# A minibinder against a Caldicellulosiruptor metallo-hydrolase

The target is an MBL fold metallo-hydrolase from Caldicellulosiruptor.

Target sequence: MFFKCIEVGDILTNCYIFGEKEVVIIDPGDDATKIESVIVENKLVPCAILLTHGHFDHILGCHYLKQRFKLPIYAHENEKEILLNPAYNLSYIVGCEVTINCDGYFKEGDVLEFGDLSFKVIHTPGHTPGSSCFLYGSNILFSGDTLFKDSYGRCDLPLGDERQIFESIKNKLLTLPKSTKVYPGHGIPTTIGDELKNF

Starting binder sequence: DQAAYDEFVRTVDENRPEAERNERVADALIQLAFRMWRYLPETGSGTSRENNRLSLGTVDAVYDLALAKLRARARQ

All structures and binding effects here are model predictions, so experiments might show something different.

## The middle of helix 3 and its surroundings

The first variant changes Y to R at position 63 of the binder, and it would seem to leave predicted affinity far lower. In the starting design, this helix 3 tyrosine lies among target H55, F56, L90, R154 and L157 and hydrogen-bonds to target D57. With arginine, the binder cannot be placed reliably. My reading is that the long, charged side chain fits poorly so near target R154. The starting design remains the incumbent.

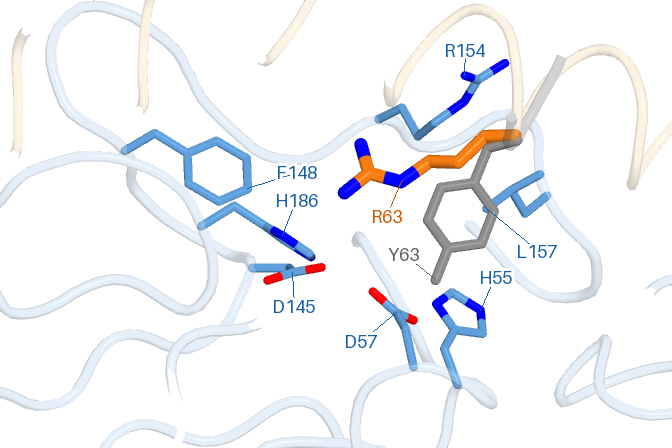
Y to R at position 63, overlaid on the earlier pose, with the old side chain gray, the new one orange and target residues including H55, D57 and R154 blue. Each close-up shows one of several predicted models, with close polar atoms joined by dashes; the discussion ignores those that don't recur across predictions.

Next comes N to L at position 51, and the predicted verdict is neutral for binding. Neither side chain makes a lasting contact with the target from this spot on helix 3, so the added hydrophobic surface presumably has nothing to bury against. Binder L67 loses its contact with target D156 at no evident cost. The mutation is not kept.

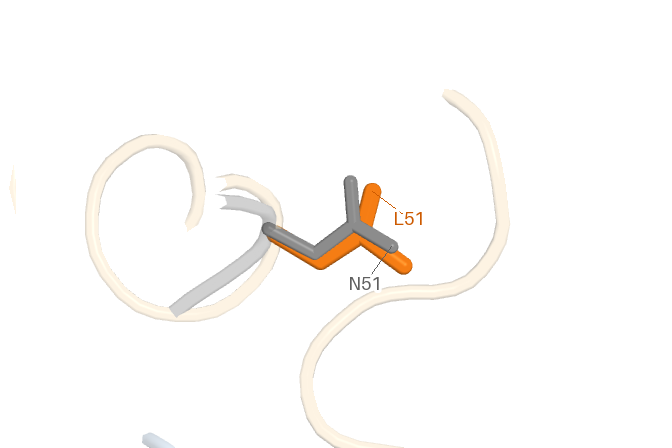
N to L at position 51, with no target residue near enough to draw.

With E to D at position 23, the modelled hold on the target is looser than the incumbent's. This helix 2 position has no consistent partner on the target before or after, so the contacts do not explain the loss. Aspartate is generally a poorer helix former than glutamate, which may contribute. The binder keeps E23.

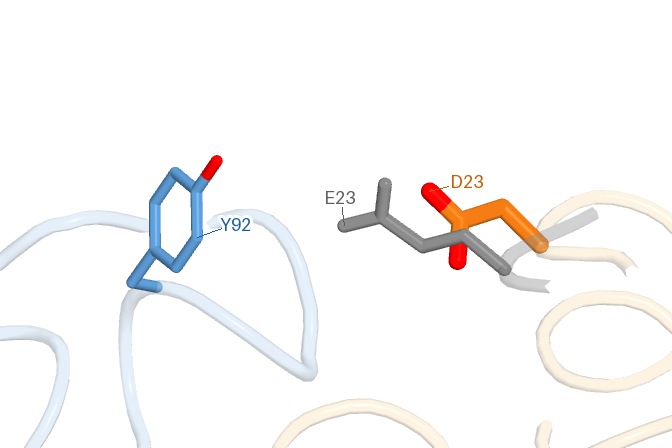
E to D at position 23, shown with target Y92.

One variant combines E to K at position 23, F to W at position 34, L to V at position 67 and R to K at position 73. Together they appear to leave predicted affinity much lower. In the incumbent, binder F34 rests against target D10, I11 and V94, binder L67 against target D156, and binder R73 against target Y92. The variant has no dependable bound structure, so I cannot apportion the blame, and all four mutations are dropped.

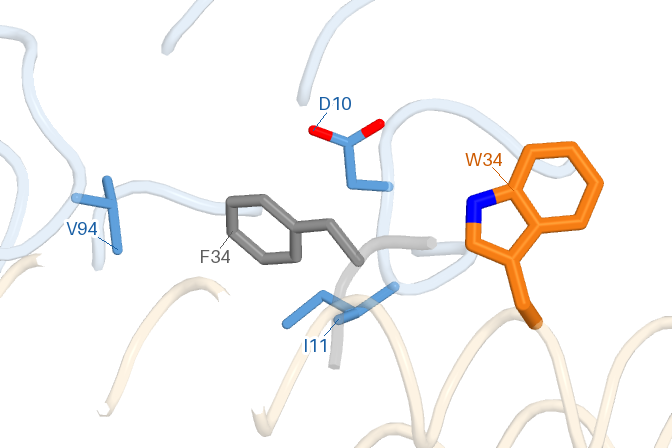
F to W at position 34, overlaid on the earlier pose beside target D10, I11 and V94.

For D to G at position 60, the computed verdict is strongly destabilizing for binding. The aspartate holds target R154 through a salt bridge and a hydrogen bond from its own backbone. Glycine removes the charge and makes the middle of helix 3 more flexible, and either could explain why no convincing complex emerges. The aspartate stays.

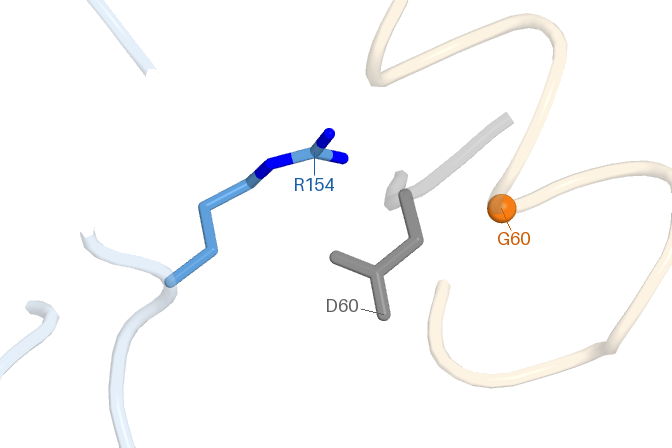
D to G at position 60, superimposed on the earlier pose next to target R154.

Judged against the incumbent, the variant with V to Q at position 62 has a far looser predicted hold. The valine makes a hydrophobic contact with target I11, whereas the glutamine variant finds no trustworthy placement. A longer, polar side chain is probably costly to bury against that isoleucine, and the starting design still stands.

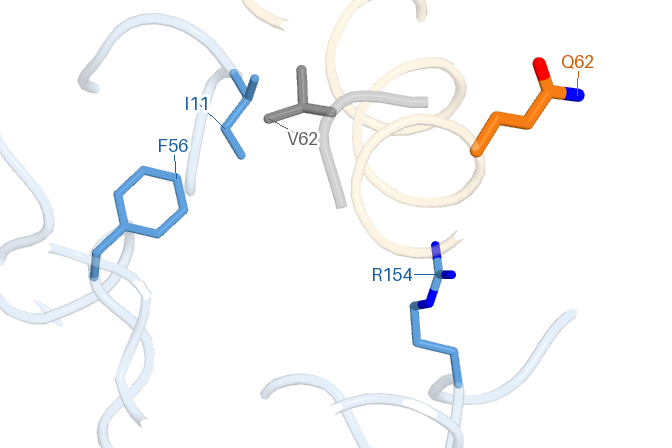
V to Q at position 62, laid over the earlier pose with target I11, F56 and R154.

## The C-terminal end of helix 3

It would seem that L to R at position 70 leaves predicted affinity higher. The leucine lies against target I93 and P158. Arginine keeps the proline contact, reaches target Y88 and hydrogen-bonds to the backbone of target A87, so this edge may suit a long side chain with a polar tip.

The rest of the interface shifts too. Binder I30 meets target I93, the backbone of binder A66 bonds to target Y92, and binder L67 moves from target D156 to L157, while binder N52 lets go of target K149. This variant becomes the incumbent.

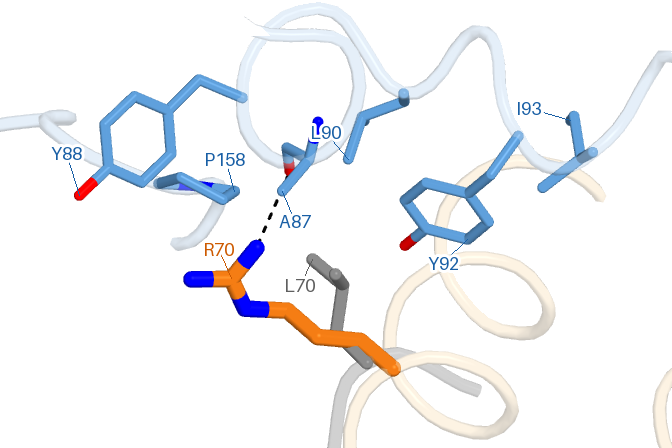
L to R at position 70, among target A87, Y88, I93 and P158.

The next mutation is L to F at position 67, predicted to be strongly destabilizing for binding. Leucine touches target L157, and phenylalanine keeps that contact while adding target P158. The contacts alone therefore do not account for the loss, although the rigid ring may be awkward to accommodate against this loop. The leucine is retained.

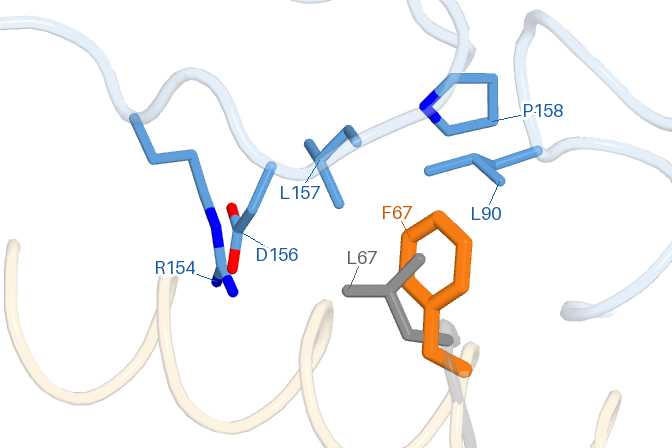
L to F at position 67, beside target D156, L157 and P158.

## The target's edges around I11 and D150

Compared with the incumbent, the variant with F to I at position 34 has a much looser modelled grip. Phenylalanine covers target D10 and I11, but isoleucine reaches only D10. Hydrogen bonds from binder W37 to target D10 and from binder A66 to target Y92 also disappear, while binder N52 regains target K149. I suspect the ring supplies the reach to cover target I11. The mutation is discarded.

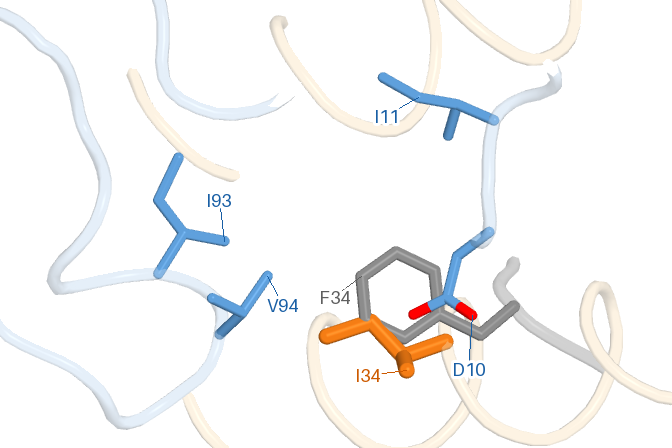
F to I at position 34, with target D10, I11, I93 and V94.

Changing R to K at position 49 appears to leave computed affinity lower. This helix 3 arginine forms a salt bridge with target D150 despite the nearby positive charge of target K149. Lysine only grazes the aspartate, and a regained contact between binder R73 and target Y92 does not compensate. Since the charge is unchanged, arginine's reach and broad tip probably matter, and it stays.

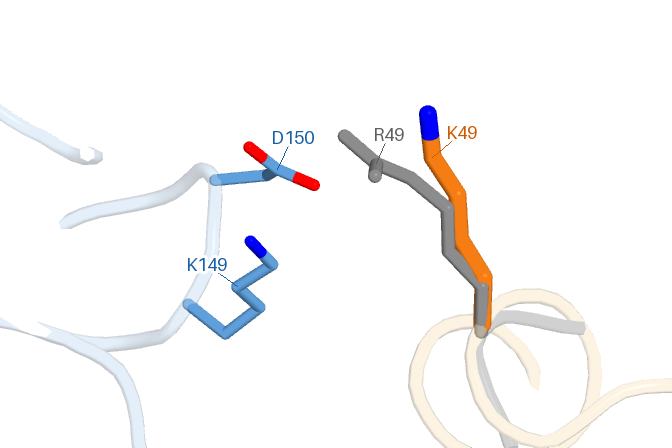
R to K at position 49, next to target K149 and D150.

For W to L at position 37, the predicted verdict is strongly stabilizing for binding. The helix 2 tryptophan spreads over target D10, I11 and L12 and hydrogen-bonds to the D10 backbone, whereas leucine simply rests on I11. An unfavorable approach between binder E42 and target E7 also goes away. The smaller side chain may let the helix settle more comfortably, even though it touches less. This is the new incumbent, carrying L37 and R70.

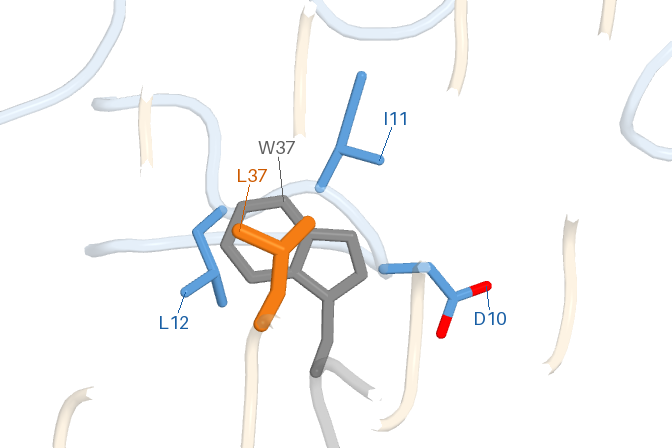
W to L at position 37, against target D10, I11 and L12.

With S to R at position 55, the predicted hold is neither firmer nor looser than the incumbent's. Serine has no regular partner on the target, while arginine reaches from helix 3 to form a salt bridge with target E7. Such a pair may only just repay the cost of stripping water from both charges. The variant is not adopted.

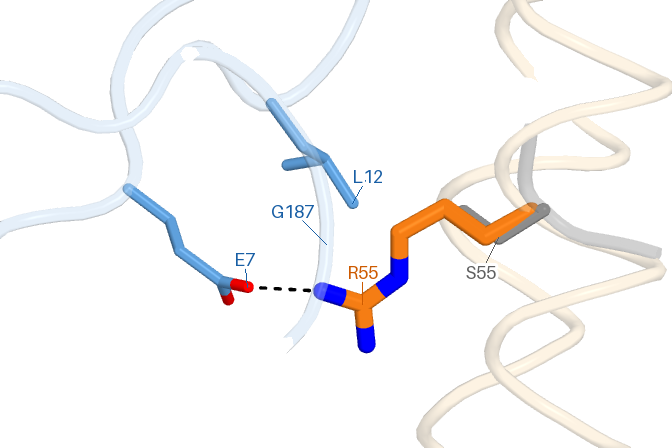
S to R at position 55, near target E7, L12 and G187.

## The joint face of helices 2 and 3

The next variant combines L to H at position 37, R to K at position 49, Y to W at position 63 and K to W at position 69. The set would seem to leave predicted affinity far lower. In the incumbent, these positions engage target I11, D150, the pocket around D57, and Y92, respectively. No reliable complex is found for the variant. The mutation at position 49 is unfavorable alone, but the others cannot be judged separately, and none is kept.

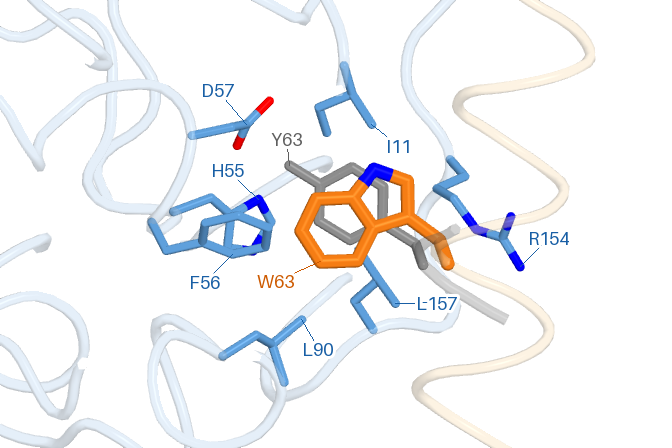
Y to W at position 63, among target F56, D57, L90, R154 and L157.

Another variant combines F to Y at position 34, P to K at position 41, S to R at position 55 and Y to K at position 63. The computed verdict is stabilizing for binding. Binder Y34 preserves the ring's contacts with target D10 and I11. Binder K41 and R55, replacing residues with no stable target contact, both form salt bridges with target E7, and K41 also leans on target L12.

Binder K63 trades tyrosine's hydrogen bond to target D57 for a salt bridge, keeping target F56 and L157 but giving up I11 and L90. A positive charge can thus be accommodated here, perhaps because lysine is slimmer than arginine or because the other mutations compensate. No single mutation earns the credit, and all four pass into the new incumbent.

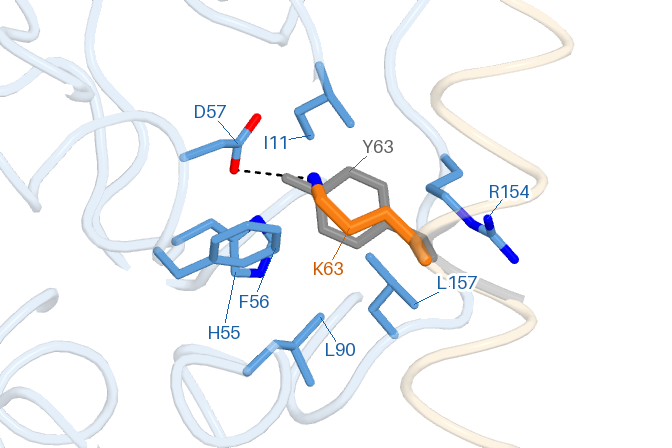
Y to K at position 63, with target F56, D57, R154 and L157.

Now take I to A at position 30, Y to F at position 34, K to L at position 41 and N to D at position 52. Against the incumbent, this variant's modelled hold is far looser. Binder L41 still touches target L12 but cannot pair with E7. The other mutated positions keep their partners, and binder A66 and K69 gain contacts with target L90 and Y92, respectively. The lost salt bridge, a smaller side chain on target I93 and a new charge beside target I188 are all plausible causes. The incumbent stands.

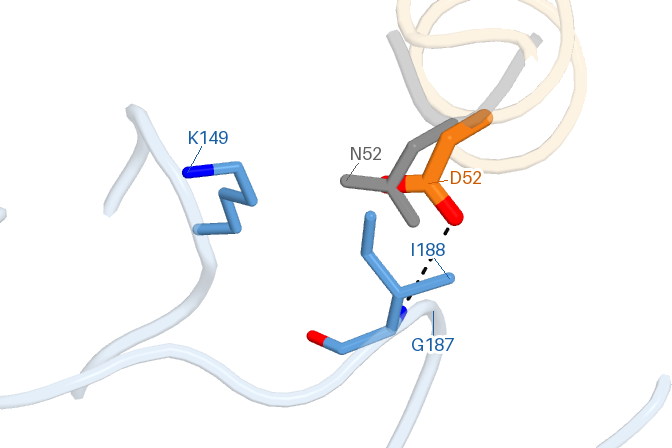
N to D at position 52, beside target K149, G187 and I188.

## The target loops bearing R154 and I188

It appears that D to P at position 60 leaves predicted affinity lower. In this incumbent, the aspartate holds target R154 only through a backbone hydrogen bond, which proline keeps while also pressing against that arginine. Elsewhere, binder I30 leaves target I93, binder V59 leaves target I11 and binder A66 loses its bond to target Y92, though binder K63 and K69 gain contacts. Proline probably distorts helix 3, and the glycine result likewise suggests that this position needs a regular helix. D60 stays in the binder.

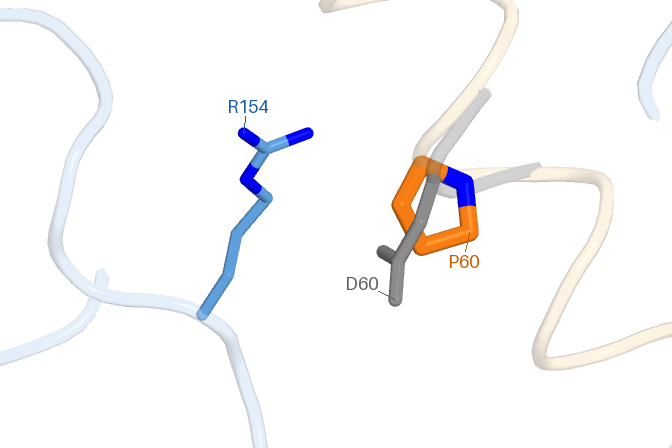
D to P at position 60, next to target R154.

For N to R at position 52, the prediction is strongly destabilizing for binding. The asparagine tucks against target G187 and I188 and hydrogen-bonds to the I188 backbone. Arginine still touches I188 but loses that bond. The salt bridge from binder R49 to target D150 goes too, as does the bond from binder A66 to target Y92. The bulkier residue may push the helix out of position, and it is not kept.

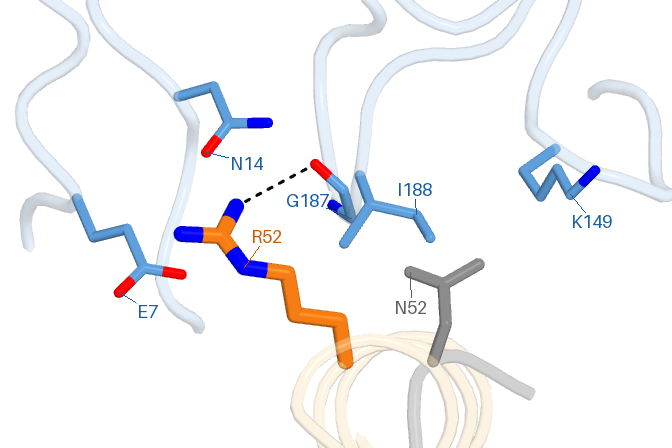
N to R at position 52, near target K149, G187 and I188.

## The interface as a whole

The best design carries Y34, L37, K41, R55, K63 and R70. It is predicted to bind far better than the starting design, and its interface is modelled with confidence.

Final binder sequence: DQAAYDEFVRTVDENRPEAERNERVADALIQLAYRMLRYLKETGSGTSRENNRLRLGTVDAVKDLALAKRRARARQ

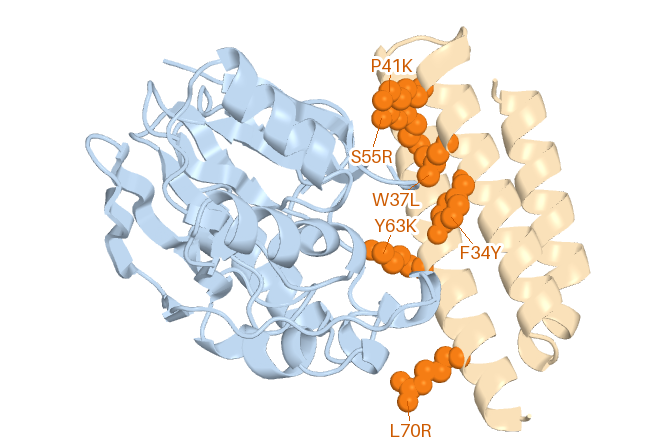
The final complex, with the target pale blue, the binder pale orange and side chains that differ from the start as orange spheres.

The predictions favor a hydrophobic cover over target I11, made from an aromatic ring at binder position 34, leucine in preference to tryptophan at 37, and valine at 62. Binder V59 joins that patch, L56 lies against target F148 and H186, and I30 and A66 meet target I93, though none of these is tested alone. At binder position 67, leucine suits target L157 and P158 better than phenylalanine does.

Around that core, the predictions favor polar side chains of suitable length. Arginine at binder position 49 reaches target D150, asparagine at 52 fits the backbone of target I188, and aspartates at 60 and 64 engage target R154. Binder K41 and R55 facing target E7, and binder K63 facing target D57, are favored only as part of a combination. Arginine is preferred to leucine at binder position 70, although its partners shift and it ends up against target Y92.

The changes to avoid, on these predictions, are glycine or proline at binder position 60, arginine at 52 or 63, glutamine at 62, isoleucine at 34 and phenylalanine at 67. Even the conservative swaps to lysine at 49 and aspartate at 23 are disfavored, and an added contact does not by itself mean tighter predicted binding.